The target is an AsnC/Lrp ligand binding domain-containing transcription regulator from unclassified Theionarchaea, or possibly one domain of it: MNYYFMLYAYILLTVRIGMLKQVLDQVKSMEEVVTAEAITGPYDMIVYVAVDGLTQLTDTLLHKIGKVDGITETLTLVAVEL

The starting binder is an antibody Fv, numbered sequentially along each chain: VH: QVQLQESGPGLVKPSETLSLTCTVSGFIDRHLPYHWVRQAPGKGLEWLGVIRLKGKTLYNTPFTSRLTISVDTSKNQFSLKLSSVTAADTAVYYCARDEFNAIDHWGQGTLVTVSS VL: EIVLTQSPDFQSVTPKEKVTITCRASQSVSSRLHWYQQKPDQSPKLLIKHASTLQSGIPSRFSGSGSGTDFTLTINSLEAEDAATYYCQQTLSVPLTFGQGTKLEIK

The two are predicted to dock like this:
């Protein structure tokens, strides 16, 4: 079956001290990234992504986000369609 | 509020290429899907195709050899080209945007007549 | 390809009556079914998304129900401005498909 499915998710990041701008610039350059902002609180950055379902979400997490030097933790929150 | 507006020639000769442009107010959100849908006079709605992430396109099966959908984000436009048209391609053509897998914004539609 | 069959094709209805339109899918579309209203010489307008979610700005007399293969659009108390053609659409799989339409007229 050729599924038609757009998946939207937020990715919360923690970032090593001194690397926030560098990480923000790299993340903003990714095709899947709709927005990215530095934030306050327990996480340093929030990233909003749009992808072609779970396979591309996993690929984005492992092969794009996971390759950025300076990211120390990630938490992925899949947006609910309402 | 996003608004979409179709533009292009209203008359196209048989065997030629139908070419339409959809202009999106503000900016094209390259992360949302943008669709083309048509409606022959007095008939129902027919989905033609969609363009989304990284310029990825999906087309309705009868159109895979004739249809090209493209985007120019610098002009806030996406386009439809349908080659080798016949009278059966006479229709109102709509551009549309979807969010969360539902088409929530439609253009006004433009009638294209295929006639010699 | 998933075929959507609407019933009825046409209905003439007295104002203030309840109207029910059905959409049957040739195979399960889960809840990825949407309803549109199209008035003469206008573009379609989204009424109900994801089977049962009312689109912002749509009057509460419109409602949707169902999942899988059998779906219903309901207009609880028909108003004159509801004279239109109604379409269901599935977005589970490519190609995206519409039902053939149901035309409502006011008696």
């Amino acid at each position: 079956m050729n599924y038609y499915f757009m998946l939207y998710a937020y990715i919360l990041l923690t970032v090593r001290i001194g690397m926030l701008k560098q990480v923000l610039d790299q993340v903003k350059s990714m095709e899947e990234v709709v927005t990215a902002e530095a934030i306050t609180g327990p996480y340093d950055m929030i990233v909003y992504v749009a992808v072609d379902g779970l396979t591309q979400l996993t690929d984005t997490l492992l092969h794009k986000i996971g390759k950025v030097d300076g990211i120390t933790e990630t938490l992925t929150l899949v947006a609910v369609e309402l | 509020q996003v608004q979409l507006q179709e533009s292009g020639p209203g008359l196209v000769k048989p065997s030629e290429t139908l070419s339409l442009t959809c202009t999106v107010s503000g900016f094209i959100d390259r992360h949302l899907p943008y669709h083309w849908v048509r409606q022959a006079p007095g008939k129902g709605l027919e989905w033609l195709g969609v363009i989304r992430l990284k310029g990825k396109t999906l087309y309705n099966t009868p159109f895979t050899s004739r249809l090209t959908i493209s985007v120019d984000t610098s002009k806030n436009q996406f386009s439809l080209k349908l080659s080798s048209v016949t009278a059966a391609d006479t229709a109102v053509y709509y551009c549309a945007r979807d969010e969360f897998n539902a088409i929530d914004h439609w253009g006004q539609g433009t009638l294209v007549t295929v006639s010699s | 390809e998933i075929v959507l069959t609407q019933s009825p094709d046409f209905q003439s209805v007295t104002p203030k009556e309840k109207v029910t339109i059905t959409c049957r899918a040739s195979q399960s579309v889960s809840s990825r079914l949407h309803w549109y209203q199209q008035k003469p010489d206008q573009s379609p307008k989204l009424l109900i998304k994801h089977a049962s979610t009312l689109q912002s700005g749509i009057p509460s007399r419109f409602s949707g129900s169902g999942s899988g293969t059998d779906f219903t659009l309901t207009i609880n108390s028909l108003e004159a401005e509801d004279a239109a053609t109604y379409y269901c659409q599935q977005t589970l799989s490519v190609p995206l498909t519409f039902g053939q339409g149901t035309k409502l007229e006011i008696k």

The site combines the target's N-terminal loop with neighbouring strands and loops. Light CDR3 runs along target M1 to Y4, pairing backbone with backbone, while the Y4 side chain sits between the heavy and light chains. Heavy CDR1 and CDR3 cover target M6, Y8 and V34, and basic binder residues form salt bridges with target E32, D52 and E81. All structures here are modelled, so every effect on binding is a prediction rather than a measurement.

The first mutant combines heavy H35W and heavy N101M. H35 hydrogen-bonds to target Y4, and N101 to target E81 and the backbone of M6. If both are introduced, the predicted verdict for binding is impairment. No reliable pose emerges. Lost hydrogen bonds or crowding by the tryptophan could be responsible, but the two substitutions cannot be judged separately.

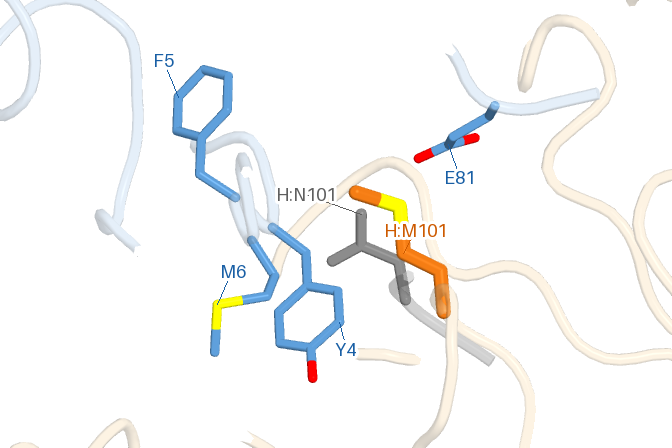
Heavy N101M, with the old side chain in gray, the new one in orange, and target Y4, F5, M6 and E81 in blue. In every panel, a dashed line is a polar contact in that particular model; some don't hold up in repeat predictions, and the text doesn't count them.

Next come heavy L53V and light V94N together. The leucine rests on target M6 and V51, while light V94 touches target N2 and Y4 and pairs with the N2 backbone. Under these substitutions, predicted affinity moves downward. The complex is too uncertain to read contacts from. Both changes remove hydrophobic surface, which may be the cost, and the starting design remains the incumbent.

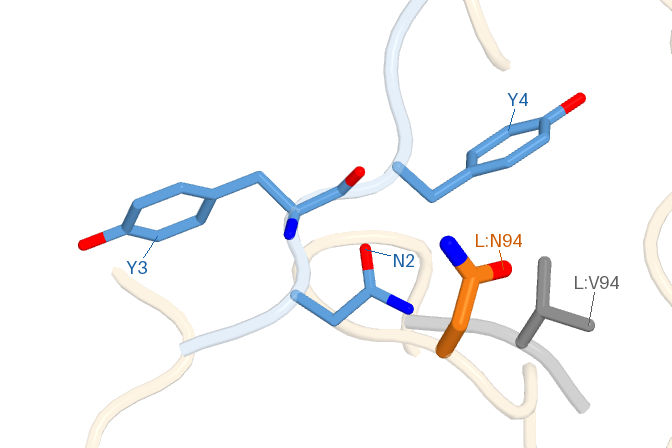
Light V94N with target N2, Y3 and Y4.

Light V94Y changes that same valine, against target N2 and Y4, on its own. Introducing it leaves the computed affinity essentially unchanged. The tyrosine keeps the backbone hydrogen bond and the packing, and also reaches target Y3. There seems to be room for a ring here but little reward for it, so valine stays.

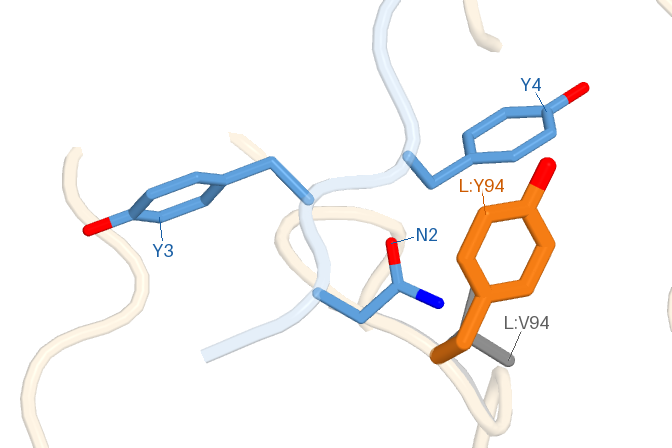
Light V94Y beside target N2, Y3 and Y4.

Heavy D29M replaces a CDR1 aspartate that has no persistent contact with the target. As far as modelled binding goes, it is beneficial, and this mutant becomes the incumbent. The methionine makes no lasting contact either, but packing shifts elsewhere: heavy L32 picks up target V34, and heavy H31 trades target A50 for E31. The effect is presumably indirect, through loop shape or the removal of negative charge near an acidic surface.

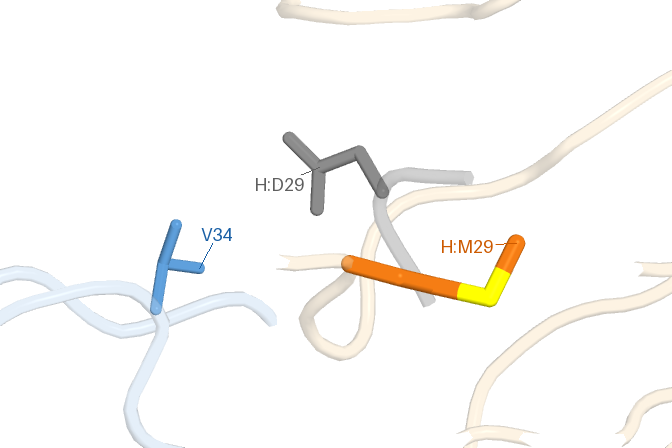
Heavy D29M with target V34.

Light L92V shortens a residue that lies against target Y3 and pairs with the backbone of Y4. Where it is made, predicted affinity is preserved. Valine keeps both interactions, as one might expect when the hydrogen bond belongs to the main chain and the side chain stays aliphatic. The incumbent keeps its leucine.

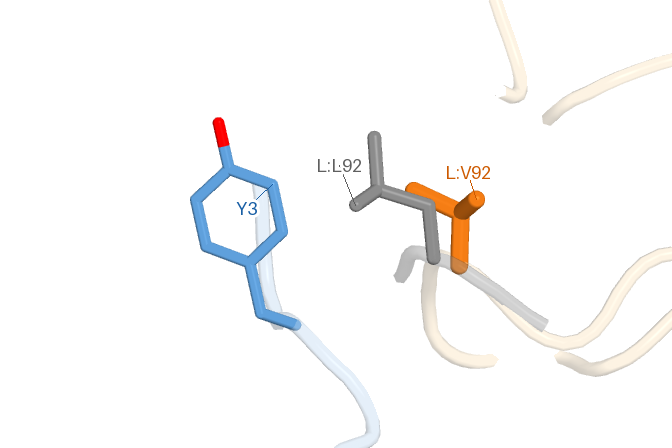
Light L92V beside target Y3.

Heavy L32D puts a carboxylate in place of the CDR1 leucine that sits on target Y8 and V34. If it is introduced, the expected verdict is severe impairment. The model finds no dependable binding arrangement. A likely reason is that aspartate gives up the hydrophobic contact and would have to shed water to lie on this patch.

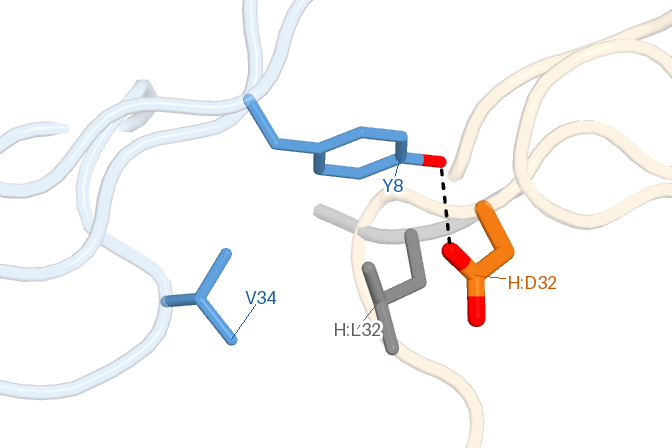
Heavy L32D with target Y8 and V34.

Heavy L32T puts a small, uncharged residue at the same contact with target Y8 and V34. Under this substitution, computed affinity moves downward, though less steeply than with aspartate. Threonine holds V34 but loses Y8, and new hydrogen bonds from heavy R30 and H31 evidently do not compensate. Both mutants suggest that this position needs a nonpolar side chain long enough to span the patch.

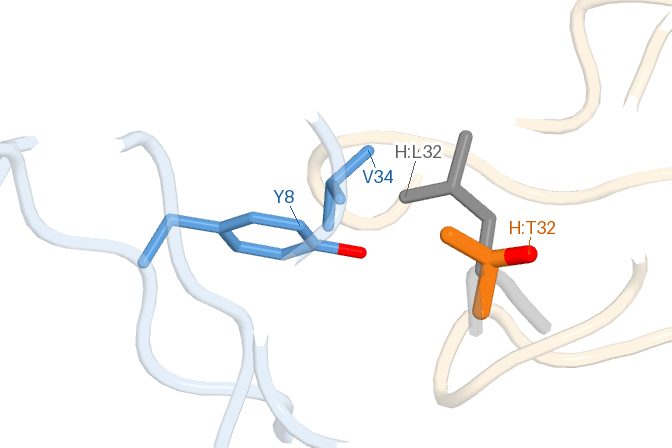
Heavy L32T with target Y8 and V34.

Heavy H31A trims a histidine that leans on target E31 and hydrogen-bonds to its backbone. Introducing it increases the predicted affinity, and it joins D29M in the incumbent. The alanine fits against target E32 and A50 and bonds to E31 backbone to backbone, while heavy R30 gains a hydrogen bond to the main chain of target K28. The smaller side chain probably lets CDR1 settle closer.

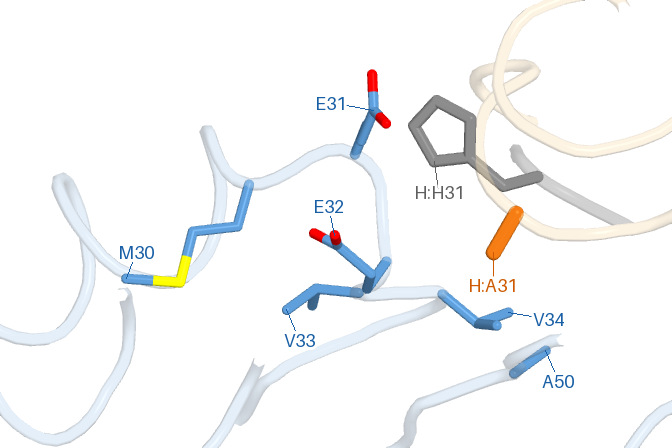
Heavy H31A among target M30, E31, E32, V33, V34 and A50.

Heavy F27L exchanges the CDR1 ring resting on target V34 for an aliphatic side chain. As far as predicted binding goes, it is neutral. Leucine only grazes target V34 and T35, so close packing here appears to contribute little. The phenylalanine is retained.

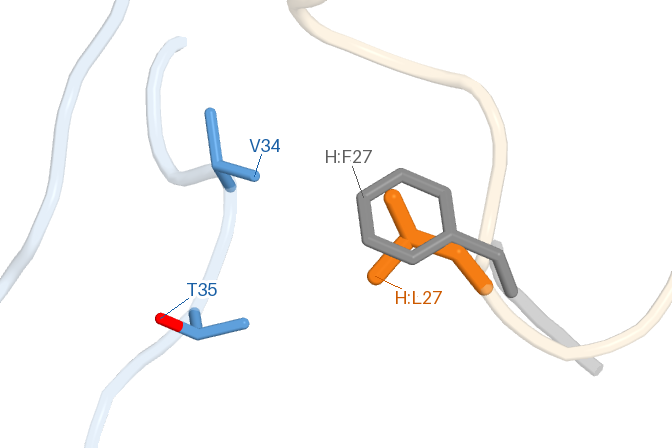
Heavy F27L near target V34 and T35.

Heavy F100M alters a CDR3 residue that contacts target Y8 and Y48 and hydrogen-bonds to Y8 through its own backbone. Where it is made, modelled affinity holds about level, and the incumbent stands. Methionine maintains both interactions with Y8 and touches target A79 instead of Y48. A flexible hydrophobic chain can apparently do the ring's job.

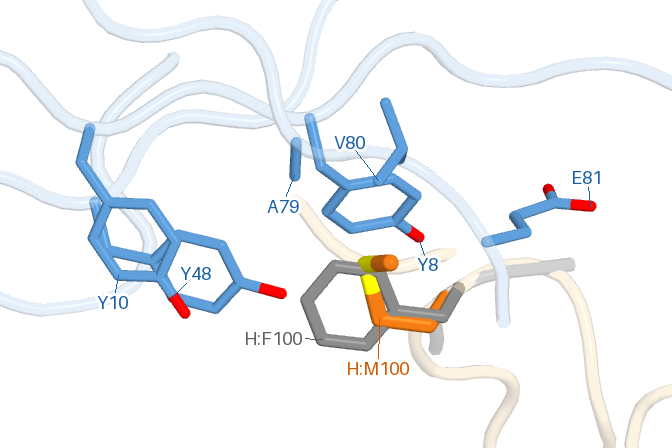
Heavy F100M with target Y8, Y10, Y48, A79, V80 and E81.

Heavy L53I moves the branch point of a CDR2 leucine that, in the incumbent, lies against target E31. If it is introduced, the predicted verdict is no real change, and it is not carried forward. Isoleucine has no consistent target contact, which suggests that the leucine's contact is worth little.

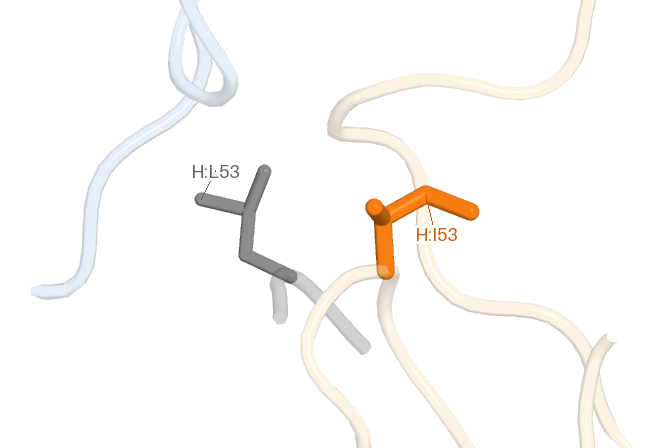
Heavy L53I, with the old binder laid onto the new pose and no target residue close enough to draw.

The next mutant pairs heavy R30K with heavy L58F. R30 hydrogen-bonds to the backbone of target K28, and L58 just brushes target N2 and Y4. Under the pair, expected affinity hardly moves, and neither is kept. Lysine bonds to the backbones of target K28 and M30 and touches E31, while phenylalanine only skims N2. Elsewhere the salt bridge from heavy K56 to target D52 disappears, so gains and losses may cancel.

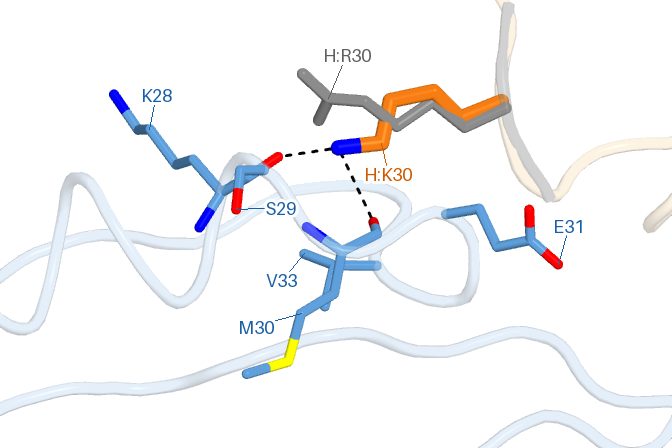
Heavy R30K with target K28, S29, M30, E31 and V33.

Heavy K54H replaces a CDR2 lysine that now makes only glancing contact with target E31. Introducing it leaves predicted affinity about where it was. Histidine forms hydrogen bonds with target E31 and Q56, but these may do little more than replace bonds to water. The lysine stays.

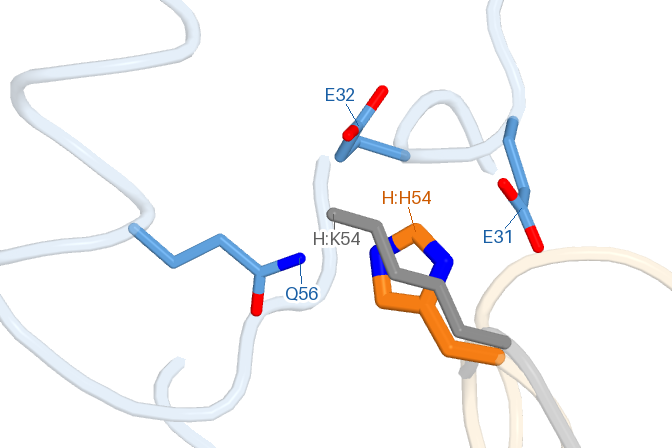
Heavy K54H near target E31, E32 and Q56.

Heavy L53K puts a positive charge where leucine meets target E31. As far as computed binding goes, it is neutral, and the incumbent is unchanged. The lysine lies against E31 without forming a salt bridge, so it probably serves mostly as another aliphatic chain.

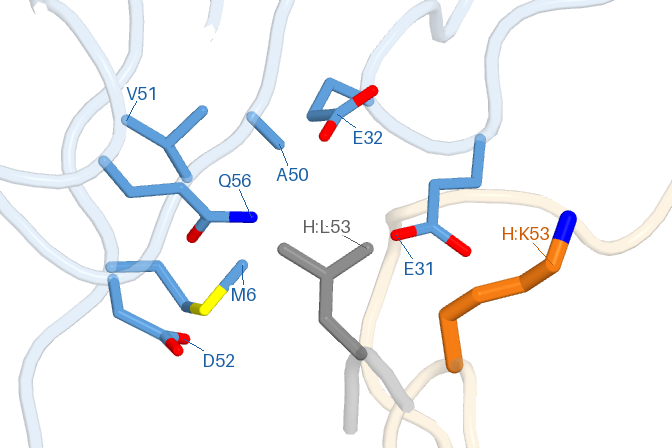
Heavy L53K with target M6, E31, E32, A50, V51, D52 and Q56.

Heavy E99F replaces a CDR3 glutamate that both touches target Y48 and hydrogen-bonds to it. Where it is made, predicted affinity falls sharply. Phenylalanine still contacts Y48 but cannot make the hydrogen bond, and neighbouring heavy F100 loses its own contact with that tyrosine. Y48 seems to need a polar partner, and the added ring may also disturb the loop.

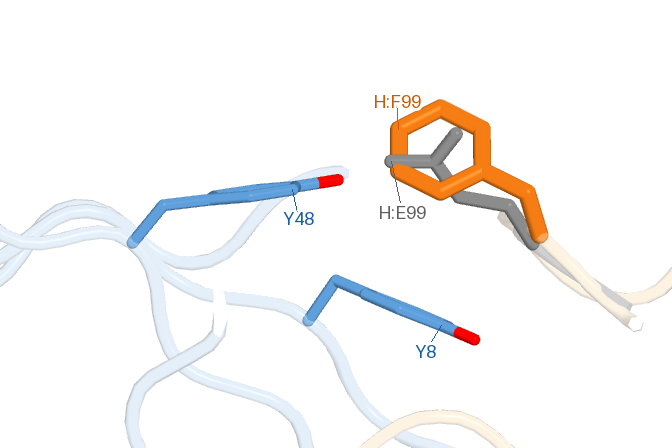
Heavy E99F beside target Y8 and Y48.

Heavy L53H and light S93I come as a pair. The leucine contacts target E31, and the serine target M1. If both are introduced, the modelled verdict is improvement, and both enter the incumbent. Histidine hydrogen-bonds to target Q56, while isoleucine covers target Y3 as well as M1. The gain could come from the polar contact, the larger hydrophobic surface or both, since neither substitution is tested alone.

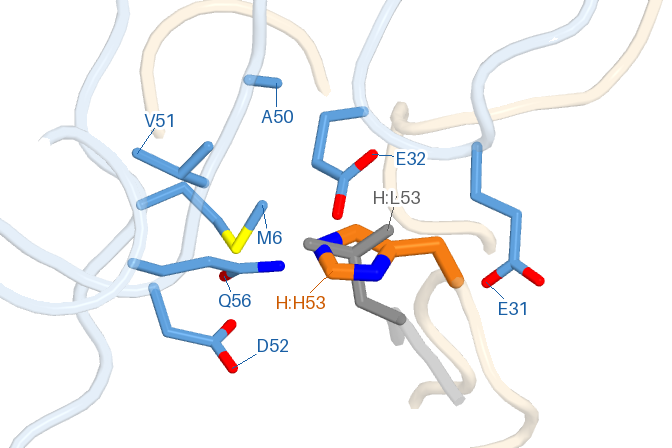
Heavy L53H with target M6, E31, E32, A50, V51, D52 and Q56.

Light R32K changes a CDR1 arginine that lies along target E81, forms a salt bridge with it and hydrogen-bonds to the backbone of target Y4. Under this substitution, predicted affinity does not move appreciably. Lysine keeps only the salt bridge, hinting that charge is the useful feature here. Arginine remains in place.

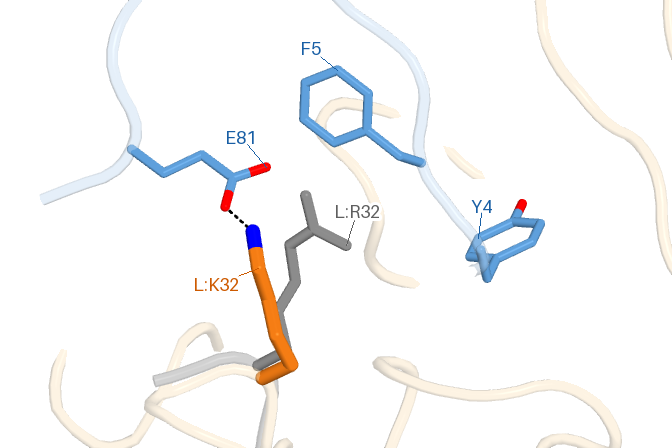
Light R32K near target Y4, F5 and E81.

Heavy D98W puts an indole in place of the CDR3 aspartate that touches and hydrogen-bonds to target Y4. Introducing it greatly decreases the expected affinity. Tryptophan still contacts Y4, but the tyrosine loses its hydrogen bonds to both this position and heavy H35. The bulky ring probably disrupts the polar pocket around the Y4 hydroxyl.

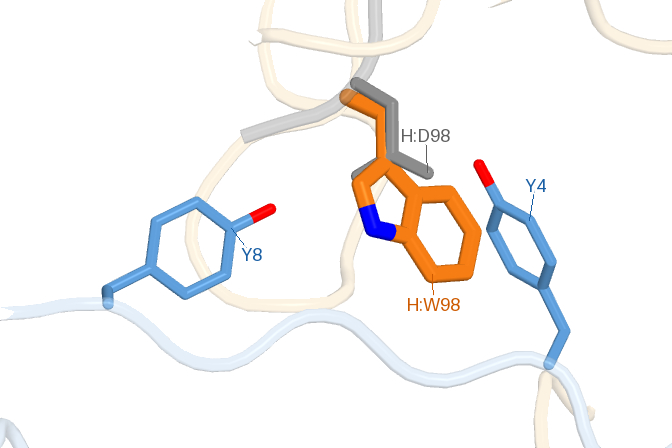
Heavy D98W beside target Y4 and Y8.

The best design overall carries heavy D29M, H31A and L53H with light S93I: VH: QVQLQESGPGLVKPSETLSLTCTVSGFIMRALPYHWVRQAPGKGLEWLGVIRHKGKTLYNTPFTSRLTISVDTSKNQFSLKLSSVTAADTAVYYCARDEFNAIDHWGQGTLVTVSS VL: EIVLTQSPDFQSVTPKEKVTITCRASQSVSSRLHWYQQKPDQSPKLLIKHASTLQSGIPSRFSGSGSGTDFTLTINSLEAEDAATYYCQQTLIVPLTFGQGTKLEIK

It is predicted to bind far better than the starting design, although confidence in its modelled interface is moderate.

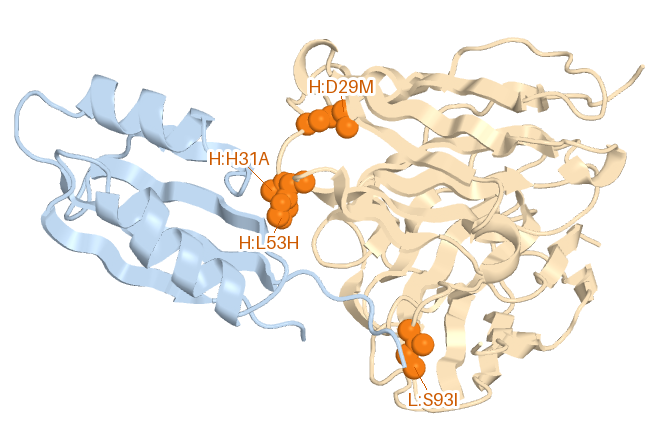
The whole final complex, with the target in pale blue, the binder in pale orange and the side chains that differ from the start as orange spheres.

Against this target, the predictions favor a binder that gives each of the site's central tyrosines a suitable partner. Target Y4 takes hydrogen bonds from heavy D98 and H35, with light V94 and L96 packed around it. Target Y48 pairs with the carboxylate of heavy E99, and target Y8 and V34 call for a leucine-sized hydrophobic side chain at heavy 32.

Around that core, the models prefer a small residue at heavy 31, methionine over aspartate at heavy 29, and histidine at heavy 53 together with isoleucine at light 93. Light CDR3 keeps its backbone pairing with the target's N-terminus through the tolerated changes at light 92 and 94. Either arginine or lysine serves at light 32 opposite target E81, and heavy 27 and 100 each accept another hydrophobic side chain. Extra contacts from heavy 30 or 54 bring no evident gain. What the predictions disfavor most is charge at heavy 32, where even a short polar residue is costly, and bulky aromatics in place of the acids at heavy 98 and 99.